The target is a Rhodopirellula transposase family protein from Chromatiaceae.

Target sequence: MEAETGGDPEGRAKYTRSSLRTLAKRLGRGCAMTVGRLLEAHDYSLKTNIKRLIGKVHPQRDRQYRFIQRLKRRFVRHGQPVISVDAKKSELIGDFKNAGRRYCRTADVVNTYDFPSEAQCRATPYGVYDQAANHALVSVGTHAVTAELAVSAIRRWWVQVGQRRYPHAHHLLIEADAGGFNGYRPRLWKRALQQLANDTDLAITVCHYPSGASKWNPIEHRLFSQISRNWAGHPLRTLPIMLGFIRGTTTTTGLAVEAVLDTADYQKGIQVTPQEMAALNIRRRRLCPDLNYTIRPNKPGNS

Starting binder: MELHISFKNGIITLRVSGQDKYVEIRRDSEDPTELSATFYDKDDNELDEFWTDIEDVESDDDLKLYISDTAQLIQQ

Structure prediction before any mutation:
């Protein structure tokens, strides 16, 4: 920091003009000083117009996308896990037959989707995709699709794959869509994530892609489209058949997919009270605070 | 609108002309890799708080944008 002497009036002009100009320049033109060093700088004040601090105007959607990509790179650089999550469209499972309307000779009985009342169940794949590893775990739910299904899938991924792959992890980054049961609005999503953080001792950061930007979430094109291509035109007669197609999904980039069944009967309509929401150990970021938040394990004696 | 930025005792204070609310930005007391920005009313009651990774505000453009975004909430 170069000092310039300019003088006057006398006395309190202990600050040189170069010291004040240097700090103002660093804020206005290109600060070479880290934020930490700014916090330790000499006592200064300055006045400016807020608009002078804004360079080019950037749409919030673009800022959110760029932030997510930057944060993913940071997590990967620090050896911390990043997962992309979403539910795939539910499928009817079973053999459909039209009794009395088809001449079926033997056990070759095939249901059509025209008669869904004969379906054995409805199955919802919930995907957990690790882009850095090009690996997915898909948890196929057979009951209600809720935030508890989502967090159960993430927990299973952590226990079966993530812990082994990231033995020193302290922080998990989750990329998700804005909406649905694992969107930014459902209270149950955040409560279930608090339980996961407490159980795993992970800080969990969630970044949501903005509304209408679900195509930016990698899991769709990296996993779900590939699963759909693999089973296109095949009836999903049984859960083992569906799991087989999911597990058999590959790409030229080396995608590896595990699949498990989740038969838990998650309760719909769970109410999360304001008191439970207040108990969350949650921090929101300045940028798009509804879309970017971190849930940390609750500390003993702080709840 | 006029923004007054002061740096004192490890705190960046943001005030906007004509507004009673203000913001204090500091290195987070529990995680030194983060900044916390705390919003106060005229009676010094905490209104809200947001966090930012220090790494995300190291460039000039990001720091300016961070201060601008944060100061704009004072005007709400």
């Amino acid at each position: 920091m170069e000092a310039e002497t300019g003088g006057d009036p006398e006395g309190r002009a202990k600050y040189t003009r170069s010291s004040l100009r240097t700090l103002a320049k660093r804020l206005g033109r290109g600060c070479a000083m880290t934020v930490g060093r700014l916090l330790e700088a000499h006592d200064y004040s300055l006045k400016t117009n807020i608009k002078r601090l804004i360079g080019k105007v950037h749409p919030q959607r673009d800022r959110q996308y760029r932030f997510i990509q930057r944060l993913k790179r940071r997590f990967v650089r620090h050896g911390q896990p990043v997962i992309s999550v979403d539910a795939k469209k539910s499928e009817l499972i079973g053999d459909f037959k039209n009794a009395g309307r088809r001449y079926c000779r033997t056990a070759d009985v095939v249901n059509t989707y025209d008669f869904p009342s004969e379906a054995q169940c409805r199955a919802t794949p919930y995907g957990v995709y690790d882009q850095a590893a090009n690996h997915a775990l898909v948890s196929v739910g057979t009951h209600a699709v809720t935030a508890e299904l989502a967090v159960s899938a993430i927990r299973r991924w952590w226990v079966q794959v993530g812990q082994r792959r990231y033995p020193h992890a302290h922080h998990l980054l989750i990329e998700a869509d804005a909406g649905g049961f694992n969107g930014y609005r459902p209270r149950l999503w955040k409560r279930a994530l608090q339980q996961l953080a407490n159980d795993t001792d992970l800080a969990i950061t969630v970044c949501h892609y903005p509304s209408g930007a679900s195509k930016w979430n990698p899991i769709e094109h990296r996993l779900f489209s590939q699963i759909s291509r693999n089973w296109a035109g095949h009836p999903l007669r049984t859960l083992p058949i569906m799991l087989g197609f999911i597990r058999g999904t590959t790409t030229t980039t080396g995608l590896a997919v595990e699949a498990v069944l989740d038969t838990a009967d998650y309760q719909k309509g769970i109410q999360v009270t304001p008191q439970e929401m207040a108990a969350l150990n949650i921090r929101r970021r300045r940028l798009c605070p509804d879309l970017n938040y971190t849930i940390r394990p609750n500390k003993p004696g702080n709840s | 609108m006029e923004l007054h930025i002061s740096f004192k005792n490890g705190i960046i204070t943001l005030r906007v002309s004509g507004q009673d609310k203000y913001v204090e930005i500091r290195r987070d007391s529990e995680d030194p890799t983060e900044l916390s920005a705390t919003f106060y009313d005229k009676d010094d009651n905490e209104l809200d708080e947001f966090w930012t990774d220090i790494e995300d505000v190291e460039s000039d453009d990001d720091l300016k944008l961070y201060i601008s975004d944060t100061a704009q909430l004072i005007q709400q």

All structures and binding outcomes described here are computed predictions, not measurements.

## Positions 3, 6 and 25

The first binder variant has aspartate in place of Leu3, glutamine in place of Ser6 and valine in place of Ile25. Leu3 pairs its backbone with target Thr48 and rests against Thr48 and Ile50, while the other two only graze the target.

Predicted affinity is much lower, and the starting design remains the incumbent, the best so far. No reliable binding pose emerges. A charge beside target Ile50 is a plausible cause, although the three mutations cannot be separated.

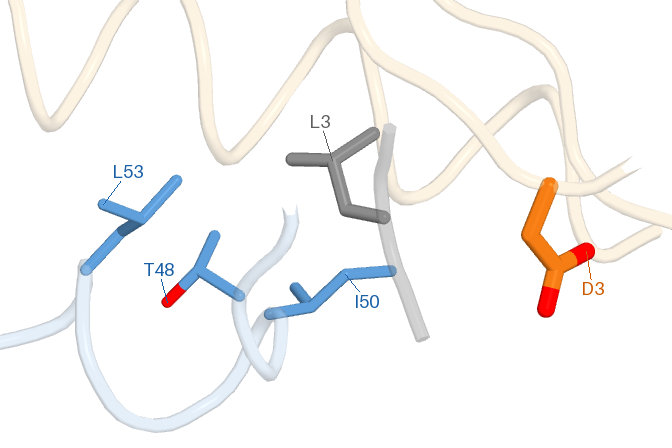
Aspartate (orange) in place of Leu3 (gray), overlaid on the earlier pose, with target Thr48, Ile50 and Leu53 (blue). These views use one predicted model apiece and draw its polar contacts as dashes; the text counts only contacts that most of the models share.

## Positions 2, 64 and 69

This variant carries aspartate in place of Glu2, glutamate in place of Lys64 and histidine in place of Asp69. Glu2 lies against target Lys47, Lys64 against target Leu53, and Asp69 forms a salt bridge with target Arg63.

The modelled interface deteriorates sharply, leaving the binder's placement uncertain. Removing the acidic partner of Arg63 may contribute.

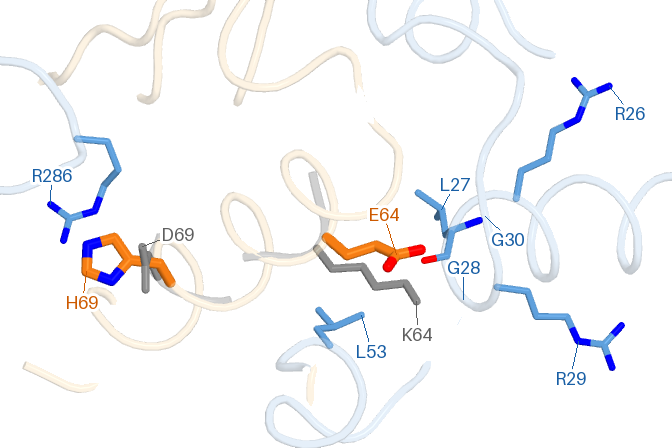
Glutamate in place of Lys64 and histidine in place of Asp69, overlaid on the earlier pose, with target Leu27, Leu53 and Arg286.

## Position 1

The sole mutation is glutamate in place of Met1, whose backbone hydrogen-bonds to that of target Ile50.

The predicted effect is positive, and Glu1 is carried forward. It makes the same backbone bond, so the contacts do not explain the gain.

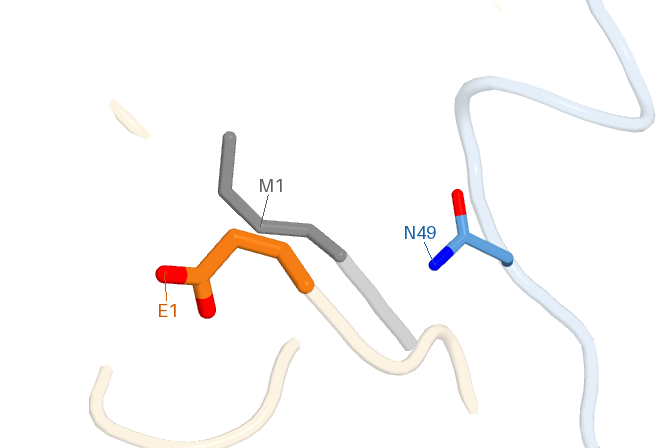
Glutamate in place of Met1, with target Asn49.

## Position 16

Glutamate appears in place of Val16, a residue of the binder's second strand that sits against target Ile50.

The mutation is expected to reduce affinity greatly and is discarded. The complex has no dependable geometry, probably because a carboxylate in this nonpolar spot must shed water without gaining a partner.

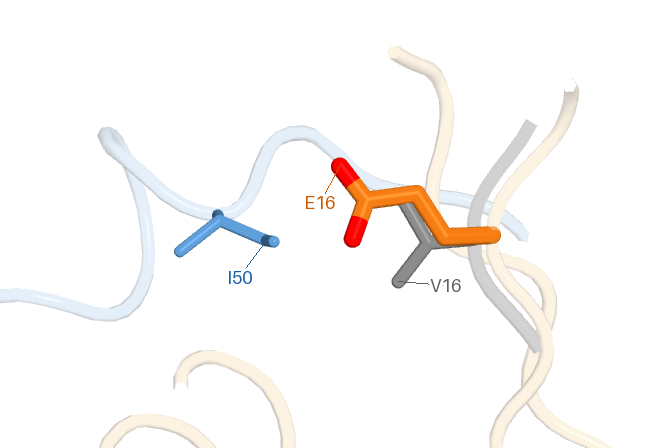
Glutamate in place of Val16, overlaid on the earlier pose, with target Ile50.

## Positions 27, 51 and 53

Here the binder has glutamate in place of Arg27 and tyrosine in place of both Trp51 and Asp53. Arg27 only brushes the target. Trp51 leans on target Arg283 and pairs its backbone with Arg284 and Arg286, while Asp53 forms salt bridges with target Arg74 and Arg285.

The variant comes out ahead in the prediction and becomes the incumbent. In a shifted pose, Glu27 hydrogen-bonds to the target backbone at Ser19 and Leu20, a contact that later fades. Tyr51 keeps the tryptophan's contacts, and Tyr53 meets target Phe67, Leu71 and Arg285. A ring plausibly suits that partly hydrophobic patch, but no single mutation can be credited.

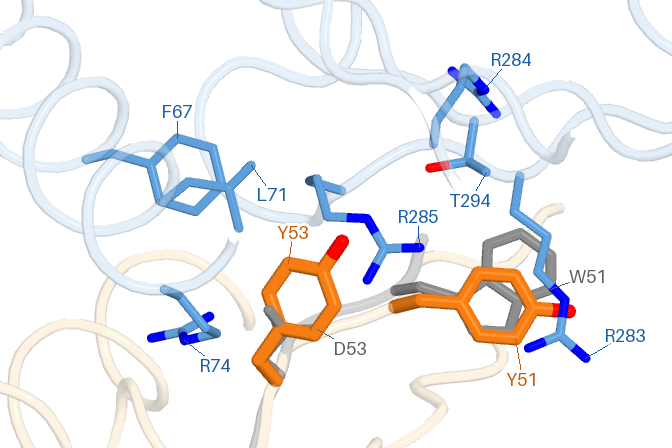
Tyrosines in place of Asp53 and Trp51, with target Phe67, Leu71, Arg283 and Arg285.

## Positions 4, 50 and 70

The mutations are aspartate in place of His4, tyrosine in place of Phe50 and asparagine in place of Thr70. His4 touches target Lys47, Phe50 lies along target Arg284, Arg285, Arg286 and Pro289, and Thr70 skims Arg286.

Predicted affinity is far lower, and the incumbent stands. With no trustworthy pose to inspect, this variant alone cannot show which mutation is responsible.

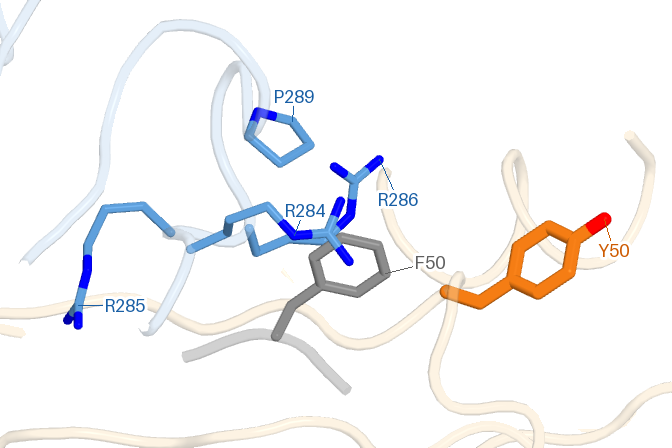
Tyrosine in place of Phe50, overlaid on the earlier pose, with target Arg284, Arg285, Arg286 and Pro289.

## Position 68

Alanine stands in place of Ser68, which contacts target Leu53 and Ile54 from the binder's second helix.

The predicted effect is neutral, so serine stays. Alanine touches the same two residues, suggesting that the hydroxyl adds little.

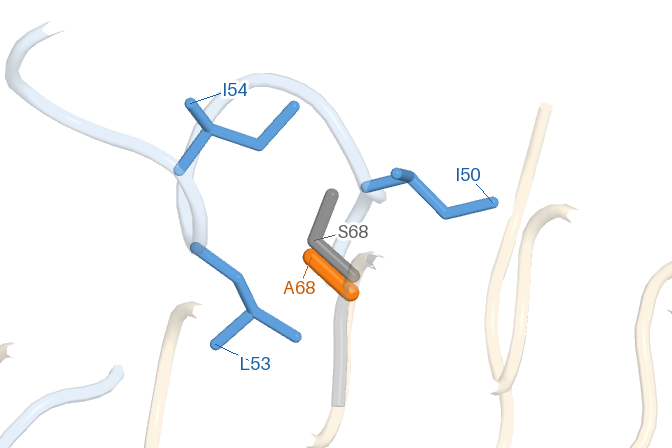
Alanine in place of Ser68, with target Ile50, Leu53 and Ile54.

## Positions 36, 39 and 50

This variant combines alanine in place of Ser36, leucine in place of Phe39 and tyrosine in place of Phe50. Only Phe50 has steady target contacts, with Arg284 through Arg286 and Pro289.

The modelled interface improves, and all three mutations are kept. Tyr50 retains those partners, while Ala36 and Leu39 have no lasting ones. Elsewhere, binder Leu65 gains target Ile54 and binder Asp69 gains target Arg286, as binder Ala71 leaves target Ile50. The gain may reflect subtle repacking, but its source is not isolated. Since Tyr50 is tolerated here, the earlier loss more likely involves Asp4 or Asn70.

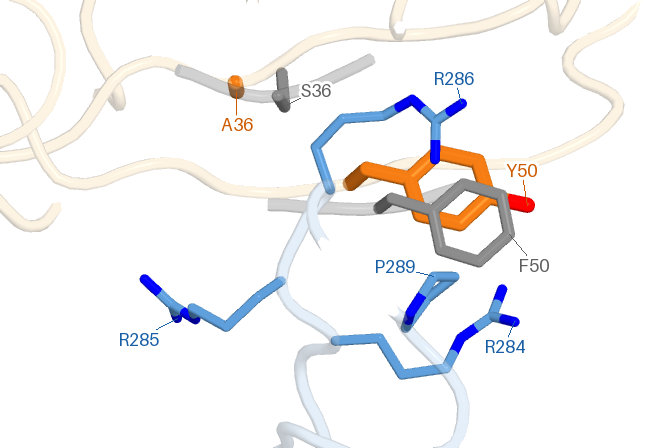
Tyrosine in place of Phe50 and alanine in place of Ser36, with target Arg284, Arg285, Arg286 and Pro289.

## Positions 2, 7 and 55

The binder receives aspartate in place of Glu2, tryptophan in place of Phe7 and methionine in place of Glu55. Glu2 touches target Lys47, Phe7 pairs its backbone with target Tyr44, and Glu55 forms salt bridges with target Arg74 and Arg77.

The variant comes out behind in the prediction and is dropped. The binder moves: Asp2 leaves Lys47, Trp7 trades the backbone bond for contact with target Leu39, and Met55 touches Arg74 but cannot form either bridge. Any of these losses could matter.

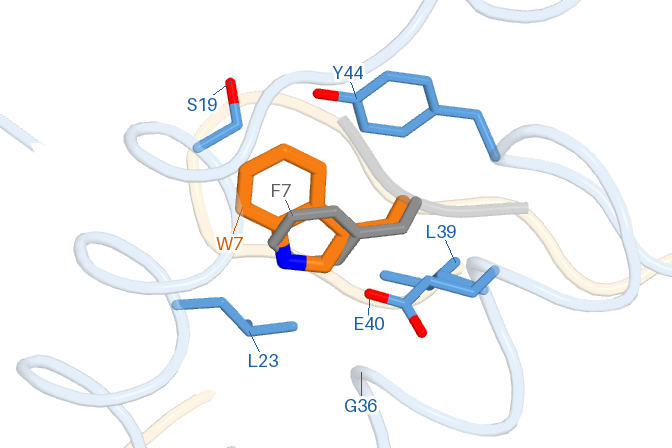
Tryptophan in place of Phe7, with target Leu23, Leu39 and Tyr44.

## Positions 34, 52 and 53

Leucine in place of Glu34 accompanies isoleucine in place of Thr52 and aspartate in place of Tyr53. Glu34 forms a salt bridge with target Arg285, Thr52 grazes target Arg285 and Arg286, and Tyr53 covers target Phe67, Leu71 and Arg285.

Predicted affinity is about the same, and the incumbent is retained. Leu34 and Ile52 make only marginal contact, while Asp53 touches Phe67 and takes over the bridge to Arg285. The exchanges may offset one another, which suggests that position 53 need not be aromatic.

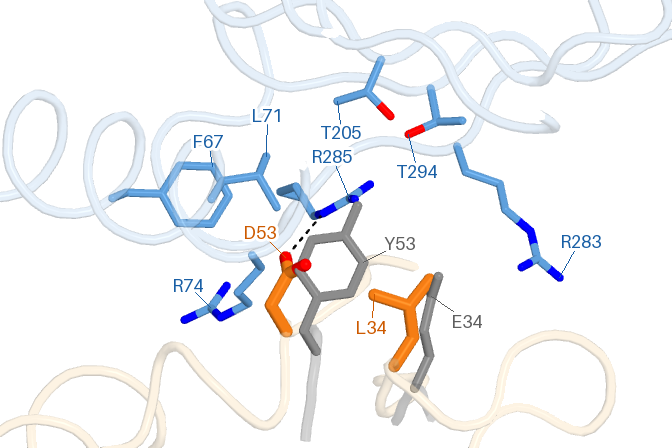
Aspartate in place of Tyr53 and leucine in place of Glu34, with target Phe67, Leu71, Arg283 and Arg285.

## Positions 2, 30 and 53

This variant has leucine in place of Glu2, aspartate in place of Glu30 and tryptophan in place of Tyr53. On the target, the old residues respectively touch Lys47, bridge to Arg283 and cover the Phe67 patch.

It comes out level in the prediction and is not adopted. Leu2 lies against target Lys47 and Thr48, Trp53 keeps the tyrosine's partners, and the shorter Asp30 scarcely reaches Arg283. A new salt bridge between binder Asp62 and target Arg70 may compensate.

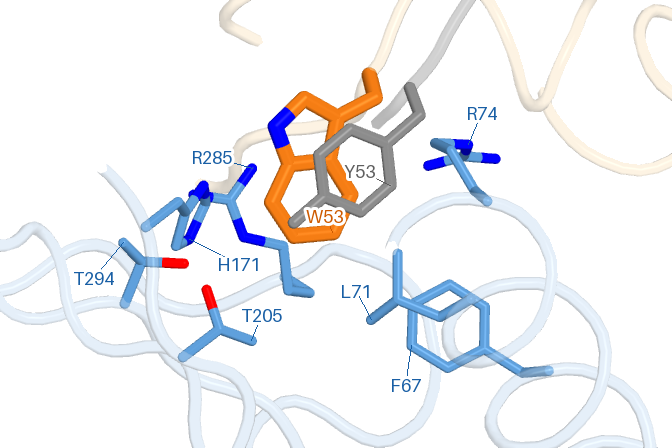
Tryptophan in place of Tyr53, with target Phe67, Leu71 and Arg285.

## Position 52

Tryptophan is introduced in place of Thr52, which has only glancing contact with target Arg285 and Arg286.

The predicted effect is strongly negative, and threonine stays. Trp52 itself hardly meets the target, but the pose changes. Despite some new contacts, binder Glu30, Asp31 and Glu34 lose their salt bridges to target Arg283, Arg296 and Arg285. Because isoleucine is tolerated here in an earlier variant, the bulk of the indole is the likely problem.

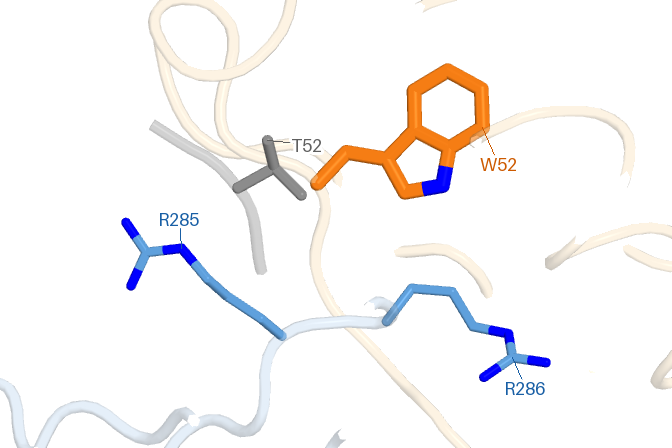
Tryptophan in place of Thr52, with target Arg285 and Arg286.

## Position 60

The mutation is tyrosine in place of Asp60, a residue of the binder's second helix with no consistent target partner.

It is expected to leave affinity essentially unchanged and is not kept. Tyr60 reaches target Leu20 and Arg21, but the binder shifts and its Leu65 loses target Ile54. Gain and loss may cancel.

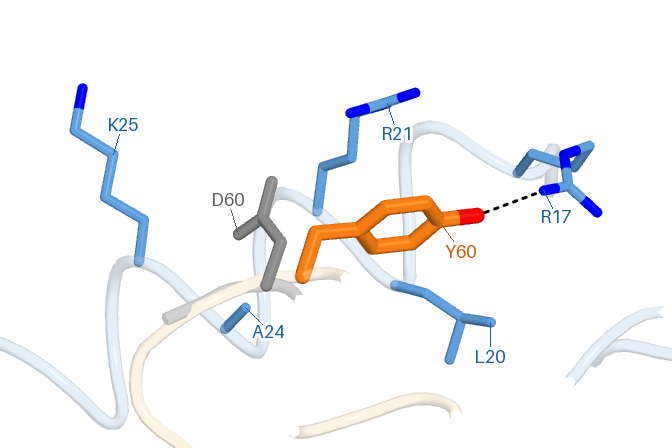
Tyrosine in place of Asp60, with target Leu20, Arg21 and Ala24.

## Positions 10, 58 and 60

Methionine in place of Gly10 joins leucine in place of Glu58 and phenylalanine in place of Asp60. None of the old residues steadily touches the target in the incumbent.

Predicted affinity is lower, and the variant is set aside. Met10 finds target Leu23, Phe60 brushes target Leu38, and Leu58 finds no partner. As the binder moves, its Glu2 loses target Lys47, and its Leu3 loses both packing and backbone pairing with target Thr48. This loosening of the first strand probably outweighs the added contact.

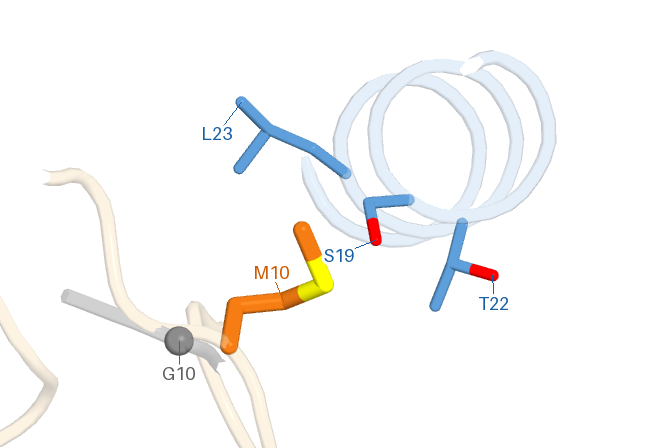
Methionine in place of Gly10, with target Ser19, Thr22 and Leu23.

## Positions 3, 27 and 51

The variant carries tryptophan in place of Leu3, methionine in place of Glu27 and glutamate in place of Tyr51. Leu3 sits against target Thr48 and Ile50, and Glu27 now has no steady partner. Tyr51 rests on target Arg283 and pairs its backbone with Arg284 and Arg286.

The modelled interface deteriorates severely, and the incumbent holds. No convincing pose is found. Crowding at position 3 and loss of the ring at 51 are both reasonable suspects.

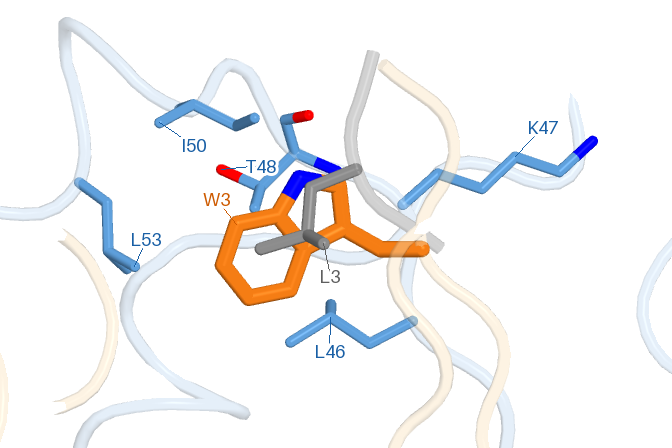
Tryptophan in place of Leu3, overlaid on the earlier pose, with target Leu46, Thr48 and Ile50.

## Positions 27, 51 and 55

Phenylalanine in place of Glu27 comes with serine in place of Tyr51 and leucine in place of Glu55. Glu27 lacks a stable contact, Tyr51 lies on target Arg283, and Glu55 bridges to target Arg74 and Arg77.

This variant comes out far behind in the prediction and is rejected. Its placement is uncertain, but losing both the ring and the salt bridges may explain the result.

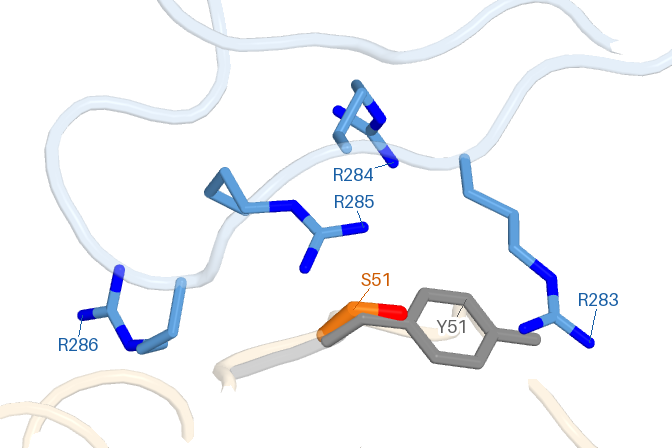
Serine in place of Tyr51, overlaid on the earlier pose, with target Arg283 through Arg286.

## The design and its target

The best design overall is the last incumbent: EELHISFKNGIITLRVSGQDKYVEIREDSEDPTELAATLYDKDDNELDEYYTYIEDVESDDDLKLYISDTAQLIQQ

It differs from the start by Glu1, Glu27, Ala36, Leu39, Tyr50, Tyr51 and Tyr53. Its predicted affinity is much higher, and its interface is modelled with confidence.

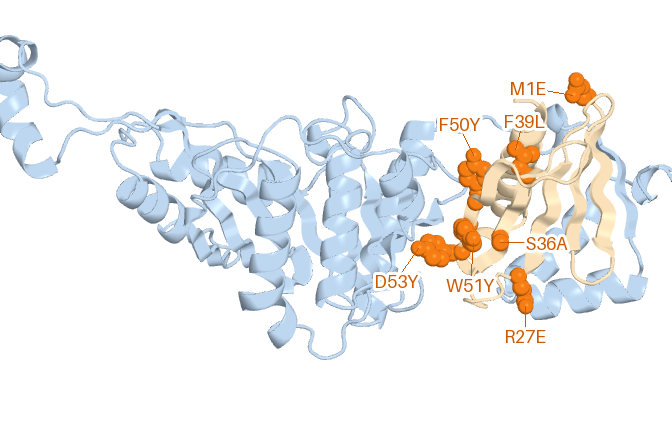
The whole final complex, with the target pale blue, the binder pale orange and the side chains that differ from the start as orange spheres.

The predictions favor a binder that pairs backbones with two target strands. Binder residues 1, 3, 5 and 7 bond along the target from Ile50 to Tyr44, and modest aliphatic side chains at 3 and 16 cover target Ile50. At the other strand, binder position 51 bonds to target Arg284 and Arg286, with aromatic rings at 50 and 51 lying against the run of arginines. Position 53 accepts tyrosine, tryptophan or aspartate in the combinations tried.

Around these strands, the favored design sets acidic residues at 28, 30, 31, 34, 48, 55, 56 and 69 against target arginines, although those at 30 and 34 can give up their bridges when others form. Its second helix adds packing against target Leu53, Ile54 and Arg286.

The predictions argue most directly against an acid at binder position 16 and a very bulky residue at 52. Less certainly, because the mutations come in groups, they disfavor charge or bulk at 3, loss of the ring at 51 or the acid at 55, and peripheral hydrophobic contacts gained at the expense of strand pairing.